# A nanobody against a pectinesterase inhibitor domain

The target is a pectinesterase inhibitor domain-containing protein from Thalictrum thalictroides, possibly a single domain of it.

Target sequence: MLESAANIQEQLNSCLDSYLMLVADGYHANEAFNKKDYTGMLVNGQAISAGATKCEDVFKASPSPSYLTDRNLKMAILGQMIATMSTKFN

Starting nanobody sequence: QVQLVESGGGLVQAGASLRLSCAASGSTFNNDHDRVGWYRQAPGKQRELVAAILNFRDTINYADSVKGRFTISRDRAKNMVYLQMNSLKPEDTAVYYCNFIERTGPRYTDSWGQGTQVTVSS

Here is the predicted structure of the unmutated complex.
């Protein structure tokens, strides 16, 4: 019980780190869009999806997917949508 | 290639302070997506995040177990990262690793140092 709670906290801290980085990715995707830099928009959208997947992969080594799995899926889809939209403007 | 070398570890009594240093080379760490940090691994335990600085808005993140006792900082001109560890406890005993994450295109890549031992006796 206590060891399991400590492992979950460590996993959540690692995912927080991943989510802080994808906030930067989102900011830069928006900046790229505003500057009509669609290659930059594509790269940042793909990075959002990669970061969400990295967080979800942290939980695959442990039976705790229910904590963040839905959020990670939504973030991965959002990153893919940004990447797809960038190709529509080229 | 990024290379990271930690120093400053040692054996100290509970309540003491230590300052860890990490010398980095092979990258300028100029991108907003670049992130530097400290991890630790105690015997029989998994490696855990201790503290990190993300260049984007100089965002700092600490593990709950070290908040208020540890401070991460960096000197960009010297390409150095520091961890000031105050009020050390026996449970802080671990190998401390410097870590750098950089983004190339959409891909994140981790680089790690060899680690420095910190031992806190009661």

Numbering is sequential along each chain, without an antibody scheme. Target residues are labelled as such; all others are the binder's.

The site is helical. Target L20, M21, V23, A24 and Y27 offer nonpolar surface, interspersed with target D17, D25 and H28, while a second stretch runs from target V43 to K54. The nanobody meets it with all three CDR loops and some framework.

Every structure and binding verdict here comes from computation, not experiment. Each variant is compared with the baseline, the best design up to that point.

## 1. A52N and P106L

A52 in CDR2 grazes target D17, and P106 in CDR3 rests against target Q46. For A52N with P106L, the predicted binding verdict is unfavorable, and the starting design stays. The variant has no reliable pose, so contacts cannot explain the loss.

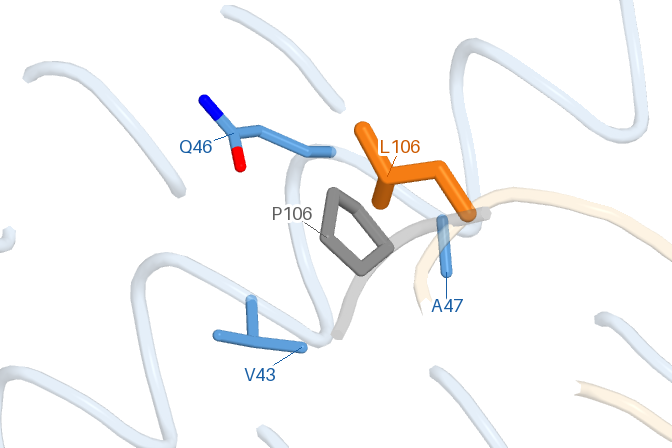
P106L is shown with the old side chain gray, the new one orange, and target V43, Q46 and A47 blue. Here and below, any dashes link polar atoms that lie close in one sampled model; the text counts only contacts that most of the models share.

## 2. H33N, D34Q and L54Y

In CDR1, H33 lies against target A24, D25 and H28, hydrogen-bonding to the aspartate, while D34 has no lasting contact. L54 in CDR2 covers target L20 and M21. The variant gives a predicted affinity gain and becomes the baseline.

Y54 keeps the leucine's contacts and adds packing and a hydrogen bond with target D17. N33 only brushes target M21, and Q34 remains free. The pose shifts: Y108 reaches target K54, T59 leaves target L20, and R103 leaves target N44 and A47. Tyrosine plausibly suits this boundary between nonpolar and acidic surface, though its effect is not isolated.

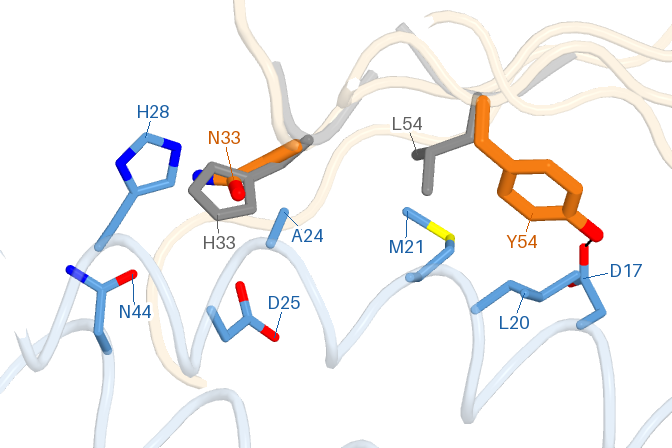
L54Y and H33N appear with target D17, L20, M21, D25 and H28.

## 3. N33F, Q34D and R107Y

N33 skims target M21; Q34 and the CDR3 residue R107 have no steady partner. This variant's modelled binding is weaker than the baseline's, and it is dropped.

D34 meets target A24 and Y107 grazes target T39, but F33 finds nothing to hold. In a shifted pose, D32 loses target H28 and F56 loses target A24, which may outweigh contacts gained at target Q9, L16 and L20.

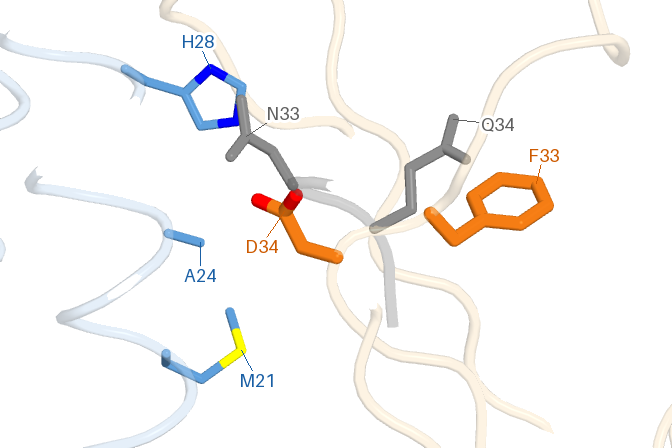
Q34D and N33F appear with target M21, A24 and H28, the old binder laid onto the new pose.

## 4. I101K and D110S

In CDR3, I101 leans on target M21, and D110 now lacks a stable contact. Looking at I101K with D110S, the computed verdict is favorable, and both mutations are carried forward.

K101 keeps target M21 and forms a salt bridge with target D17, while S110 stays free. R103 regains its hydrogen bond to target N44, and Y108 trades target K54 for target M21. Lysine probably fits because its hydrocarbon stem can pack while its tip pairs with the acid, although D110S may contribute.

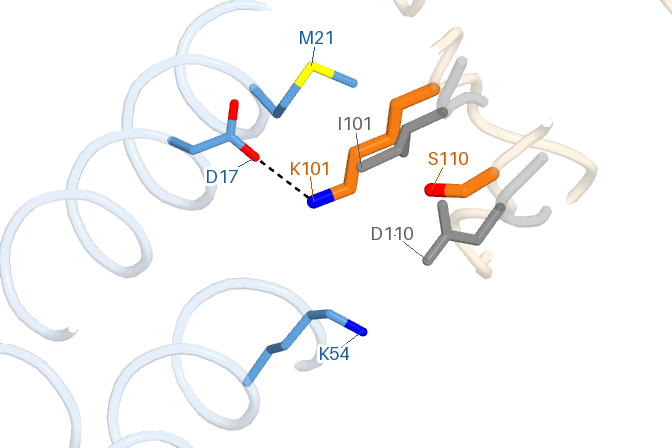
I101K and D110S appear with target D17, M21 and K54.

## 5. D32F, F56M and R103F

D32 in CDR1 hydrogen-bonds to target H28, and F56 in CDR2 covers target V23, A24 and Y27. R103 in CDR3 forms a salt bridge with target D25 and contacts target N44 and A47. The variant brings a large predicted affinity loss and is discarded.

No dependable pose emerges. Removing polar pairings and aromatic packing together is the likely cost.

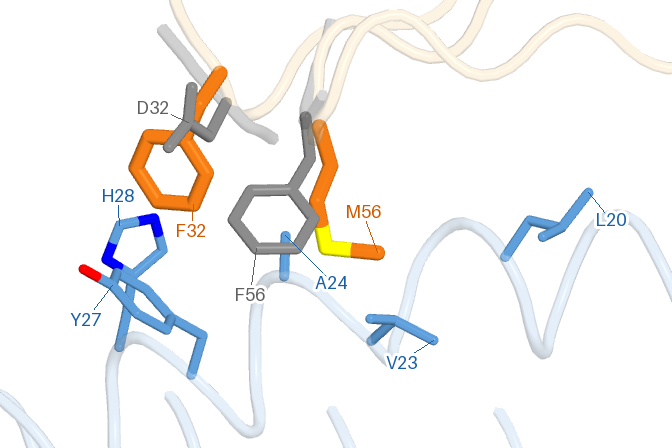
F56M and D32F are laid onto the earlier pose, beside target V23, A24, Y27 and H28.

## 6. Y54D and F56V

Y54 spans target D17, L20 and M21, and F56 continues along target V23, A24 and Y27. Binding is predicted to be far weaker than that of the baseline, which stands.

The variant cannot be placed confidently. It probably suffers from losing both rings and bringing an acid near target D17.

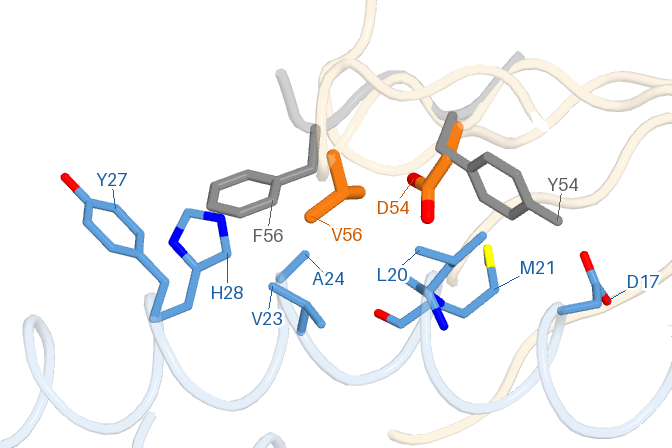
F56V and Y54D are laid onto the earlier pose, beside target D17, L20, M21, A24 and Y27.

## 7. R35I and P106Y

R35 in CDR1 pairs its charge with target D17 and touches target M21; P106 meets target Q46. For this pair of mutations the predicted verdict is unfavorable, and neither is kept.

Y106 hydrogen-bonds to target Q46 and extends over target A47 and A50. I35 touches target D17 and M21 without a salt bridge, and Y54 loses target M21. The added packing apparently cannot repay those losses.

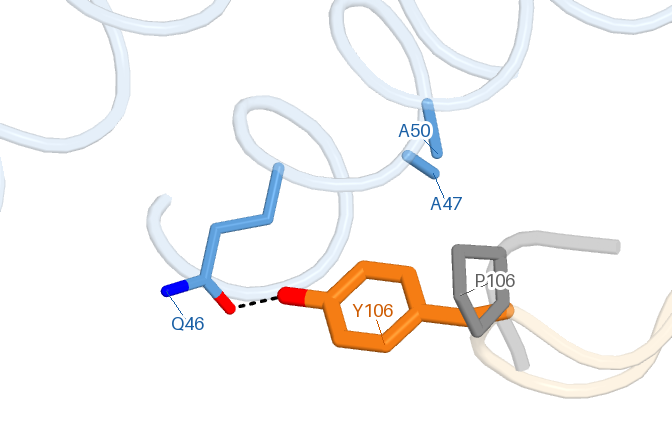
P106Y appears with target Q46, A47 and A50, the old binder laid onto the new pose.

## 8. R35H, N61T and G105D

R35 engages target D17 and M21, N61 in CDR2 rests on target L20, and G105 in CDR3 grazes target V43. The variant shows a large computed affinity loss and is set aside.

H35 retains target M21 but offers target D17 only a hydrogen bond. T61 brushes target L16, D105 lies against target V43, and K101 loses target M21. A mostly neutral histidine may replace arginine poorly, though any of the mutations could contribute.

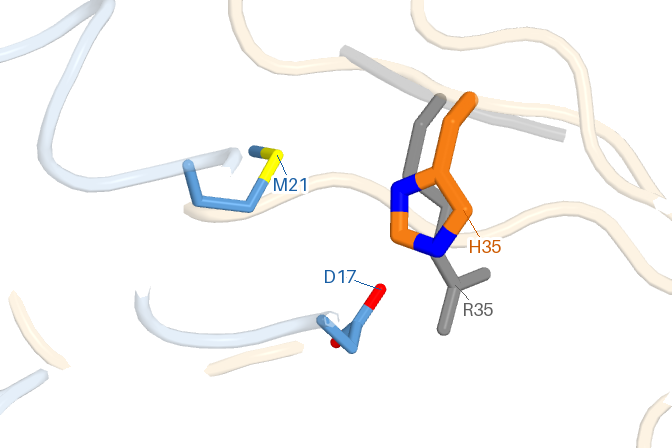
R35H appears with target D17 and M21.

## 9. Y54F and R107D

Y54 hydrogen-bonds to target D17, whereas R107 has no regular partner. This variant's expected binding is weaker than the baseline's, so it is not adopted.

F54 still covers target D17, L20 and M21, but without the hydrogen bond; D107 just reaches target A50. The missing hydroxyl is a plausible cause, with the charge reversal at 107 a possible second.

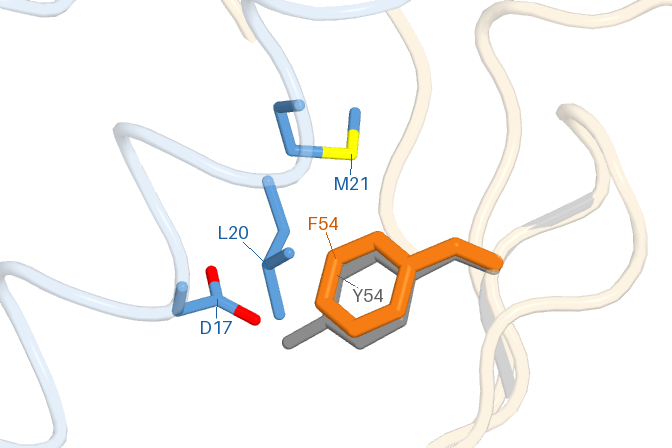
Y54F appears with target D17, L20 and M21.

## 10. R35Y and P106L

R35 bridges to target D17 beside target M21, and P106 touches target Q46. The modelled verdict on these mutations is strongly unfavorable, and the baseline holds.

There is no trustworthy pose to inspect, but the result fits a need for positive charge at 35.

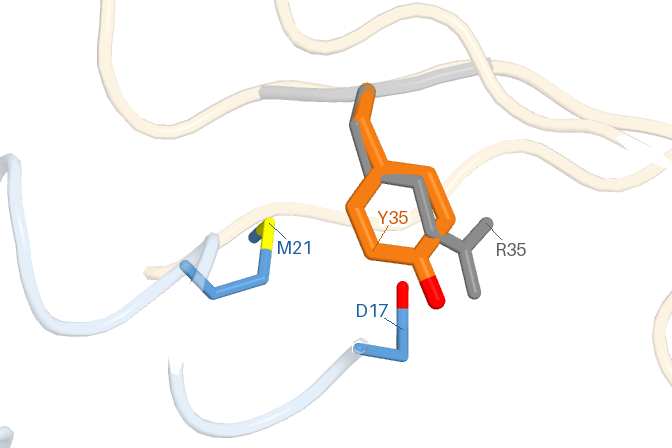
R35Y is laid onto the earlier pose, beside target D17 and M21.

## 11. R35K and R107Y

R35 contacts target D17 and M21, and R107 makes no lasting contact. The variant yields a predicted affinity gain, and both mutations enter the baseline.

K35 preserves the salt bridge and packing, while Y107 stays free. Y108 gains a hydrogen bond to the backbone of target M21 and settles against target D25. The smaller cation may let nearby side chains fit better, but the credit cannot be divided between the mutations.

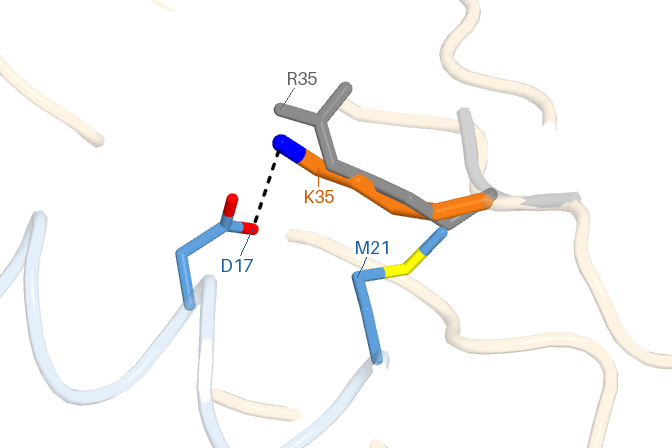
R35K appears with target D17 and M21.

## 12. Y54F and K101L

Y54 hydrogen-bonds to target D17, with which K101 forms a salt bridge. Both touch target M21, and K101 sits near the like-charged target K54. Computed binding is far weaker than the baseline's, and the variant is dropped.

F54 touches target D17 and L20, L101 touches target D17 and M21, and K35 loses the methionine. Crowding a carboxylate with nonpolar groups while removing its polar partners is probably costly.

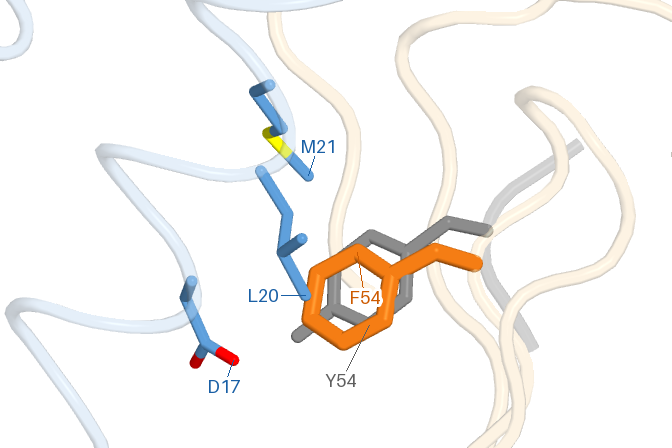
Y54F is drawn beside target D17, L20 and M21.

## 13. N33S and Y108V

In this baseline N33 hydrogen-bonds to target D25. Y108 in CDR3 packs against and hydrogen-bonds to both target D25 and M21. The predicted verdict is strongly unfavorable, and neither mutation is kept.

S33 only skims those residues, V108 has no steady contact, and R103 exchanges target N44 for target M21. The shorter side chains seem unable to sustain the network around target D25.

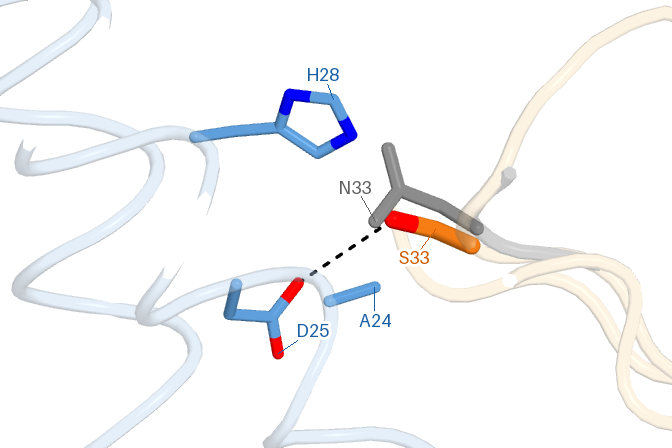
N33S appears with target A24, D25 and H28.

## 14. D32Y, F56Y and N61W

D32 bonds to target H28, F56 covers target V23, A24 and Y27, and N61 meets target L20. The variant incurs a large predicted affinity loss and is discarded.

No reliable pose is found. Each mutation adds bulk, so crowding is possible but unconfirmed.

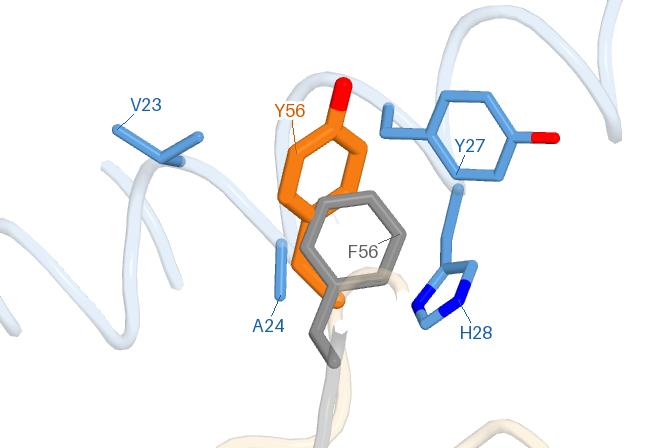
F56Y appears with target V23, A24, Y27 and H28.

## 15. N33D and Y54L

N33 and Y54 hydrogen-bond to target D25 and D17, respectively. Modelled binding is far weaker than that of the baseline, which remains.

The pose is uncertain. D33 might repel target D25, and leucine cannot supply the tyrosine's hydrogen bond.

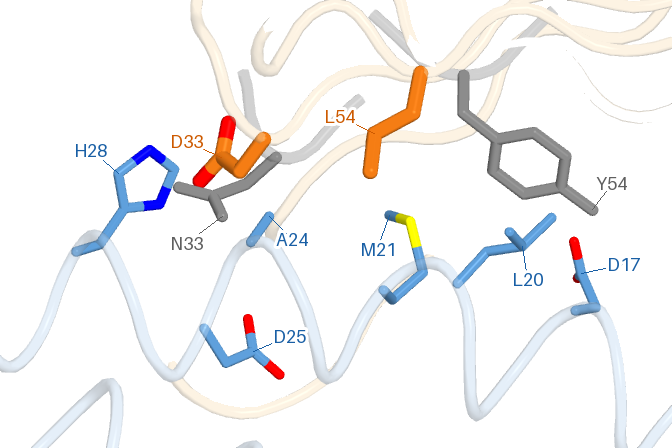
Y54L and N33D appear with target D17, L20, M21 and D25.

## 16. N30S and T59I

N30 in CDR1 has no persistent contact, and T59 in CDR2 grazes target L20. Looking at these mutations, the predicted verdict is about neutral, and the baseline is unchanged.

S30 and I59 behave like their predecessors, suggesting that both positions are peripheral. Elsewhere, the binder's framework Q46 meets target E10, and K101 is no longer close to target K54.

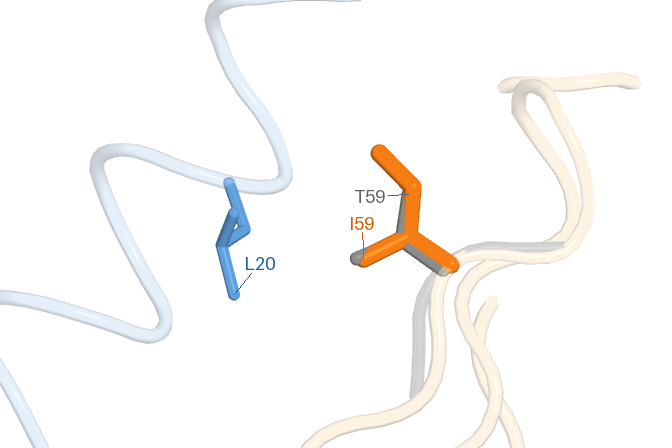
T59I appears with target L20.

## 17. D32N and Y108S

D32 holds target H28, and Y108 holds target M21 and D25. The variant produces a large computed affinity loss and is set aside.

Neither new residue keeps a steady contact, and R103 loses its bond to target N44. Losing the acid, the aromatic reach or both probably loosens the interface.

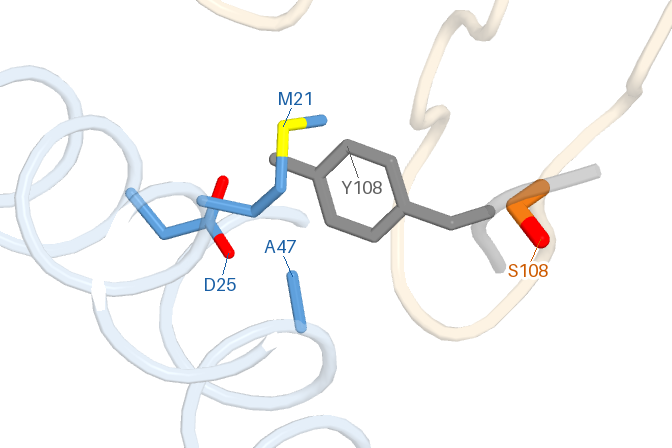
Y108S appears with target M21, D25 and A47.

## 18. F56D, G105R and Y108F

F56 lies over target V23, A24 and Y27, G105 brushes target V43, and Y108 bonds to target M21 and D25. Expected binding is far weaker than the baseline's, and no mutation is retained.

Without a credible pose, the suspects are a charge facing nonpolar surface, bulk replacing glycine, and a missing hydroxyl.

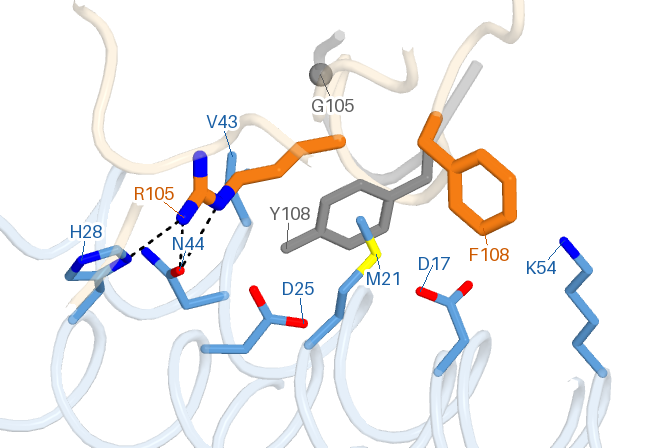
Y108F and G105R appear with target M21, D25, V43 and N44.

## 19. F56P and N61R

F56 covers target V23, A24 and Y27, and N61 touches target L20. The predicted verdict is strongly unfavorable, and the baseline stays.

P56 retains only target A24, R61 lies along target L16 and L20, and D32 loses target H28. Proline likely covers too little surface and may also reshape the loop.

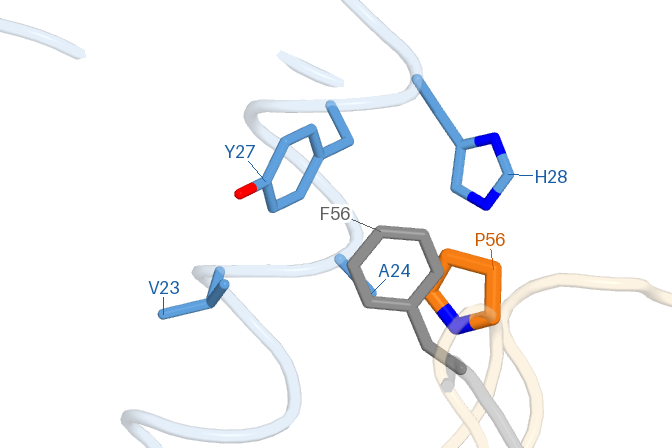
F56P appears with target V23, A24, Y27 and H28.

## What the target asks of a binder

The best design is variant 11, carrying H33N, D34Q, R35K, L54Y, I101K, R107Y and D110S. Its predicted binding is far better than the starting design's, with moderate confidence in the modelled interface.

Final sequence: QVQLVESGGGLVQAGASLRLSCAASGSTFNNDNQKVGWYRQAPGKQRELVAAIYNFRDTINYADSVKGRFTISRDRAKNMVYLQMNSLKPEDTAVYYCNFKERTGPYYTSSWGQGTQVTVSS

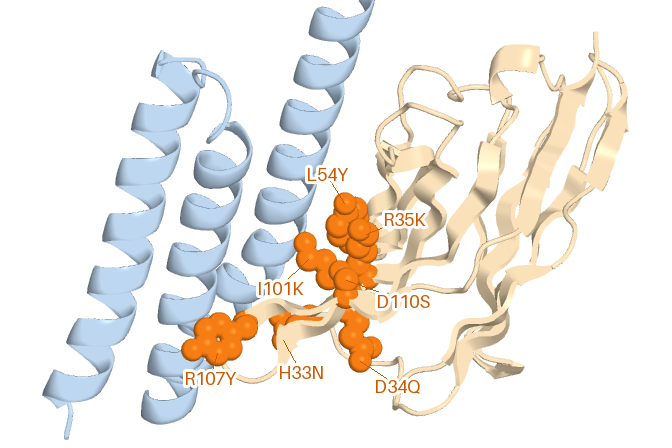
The final complex shows the target in pale blue, the binder in pale orange, and side chains changed from the start as orange spheres.

The predictions favor side chains that pack against target M21 while satisfying the acids on either side. For target D17, that means lysines at 35 and 101 and tyrosine at 54. For target D25, it means tyrosine at 108, supported by asparagine at 33 and arginine at 103. They also favor keeping phenylalanine at 56 over target V23, A24 and Y27, and aspartate at 32 beside target H28.

Because the mutations come in groups, these preferences are inferences. The predictions argue against neutralizing 35 or 101, removing the tyrosine hydroxyls at 54 or 108, replacing F56, or placing acids opposite the target's aspartates.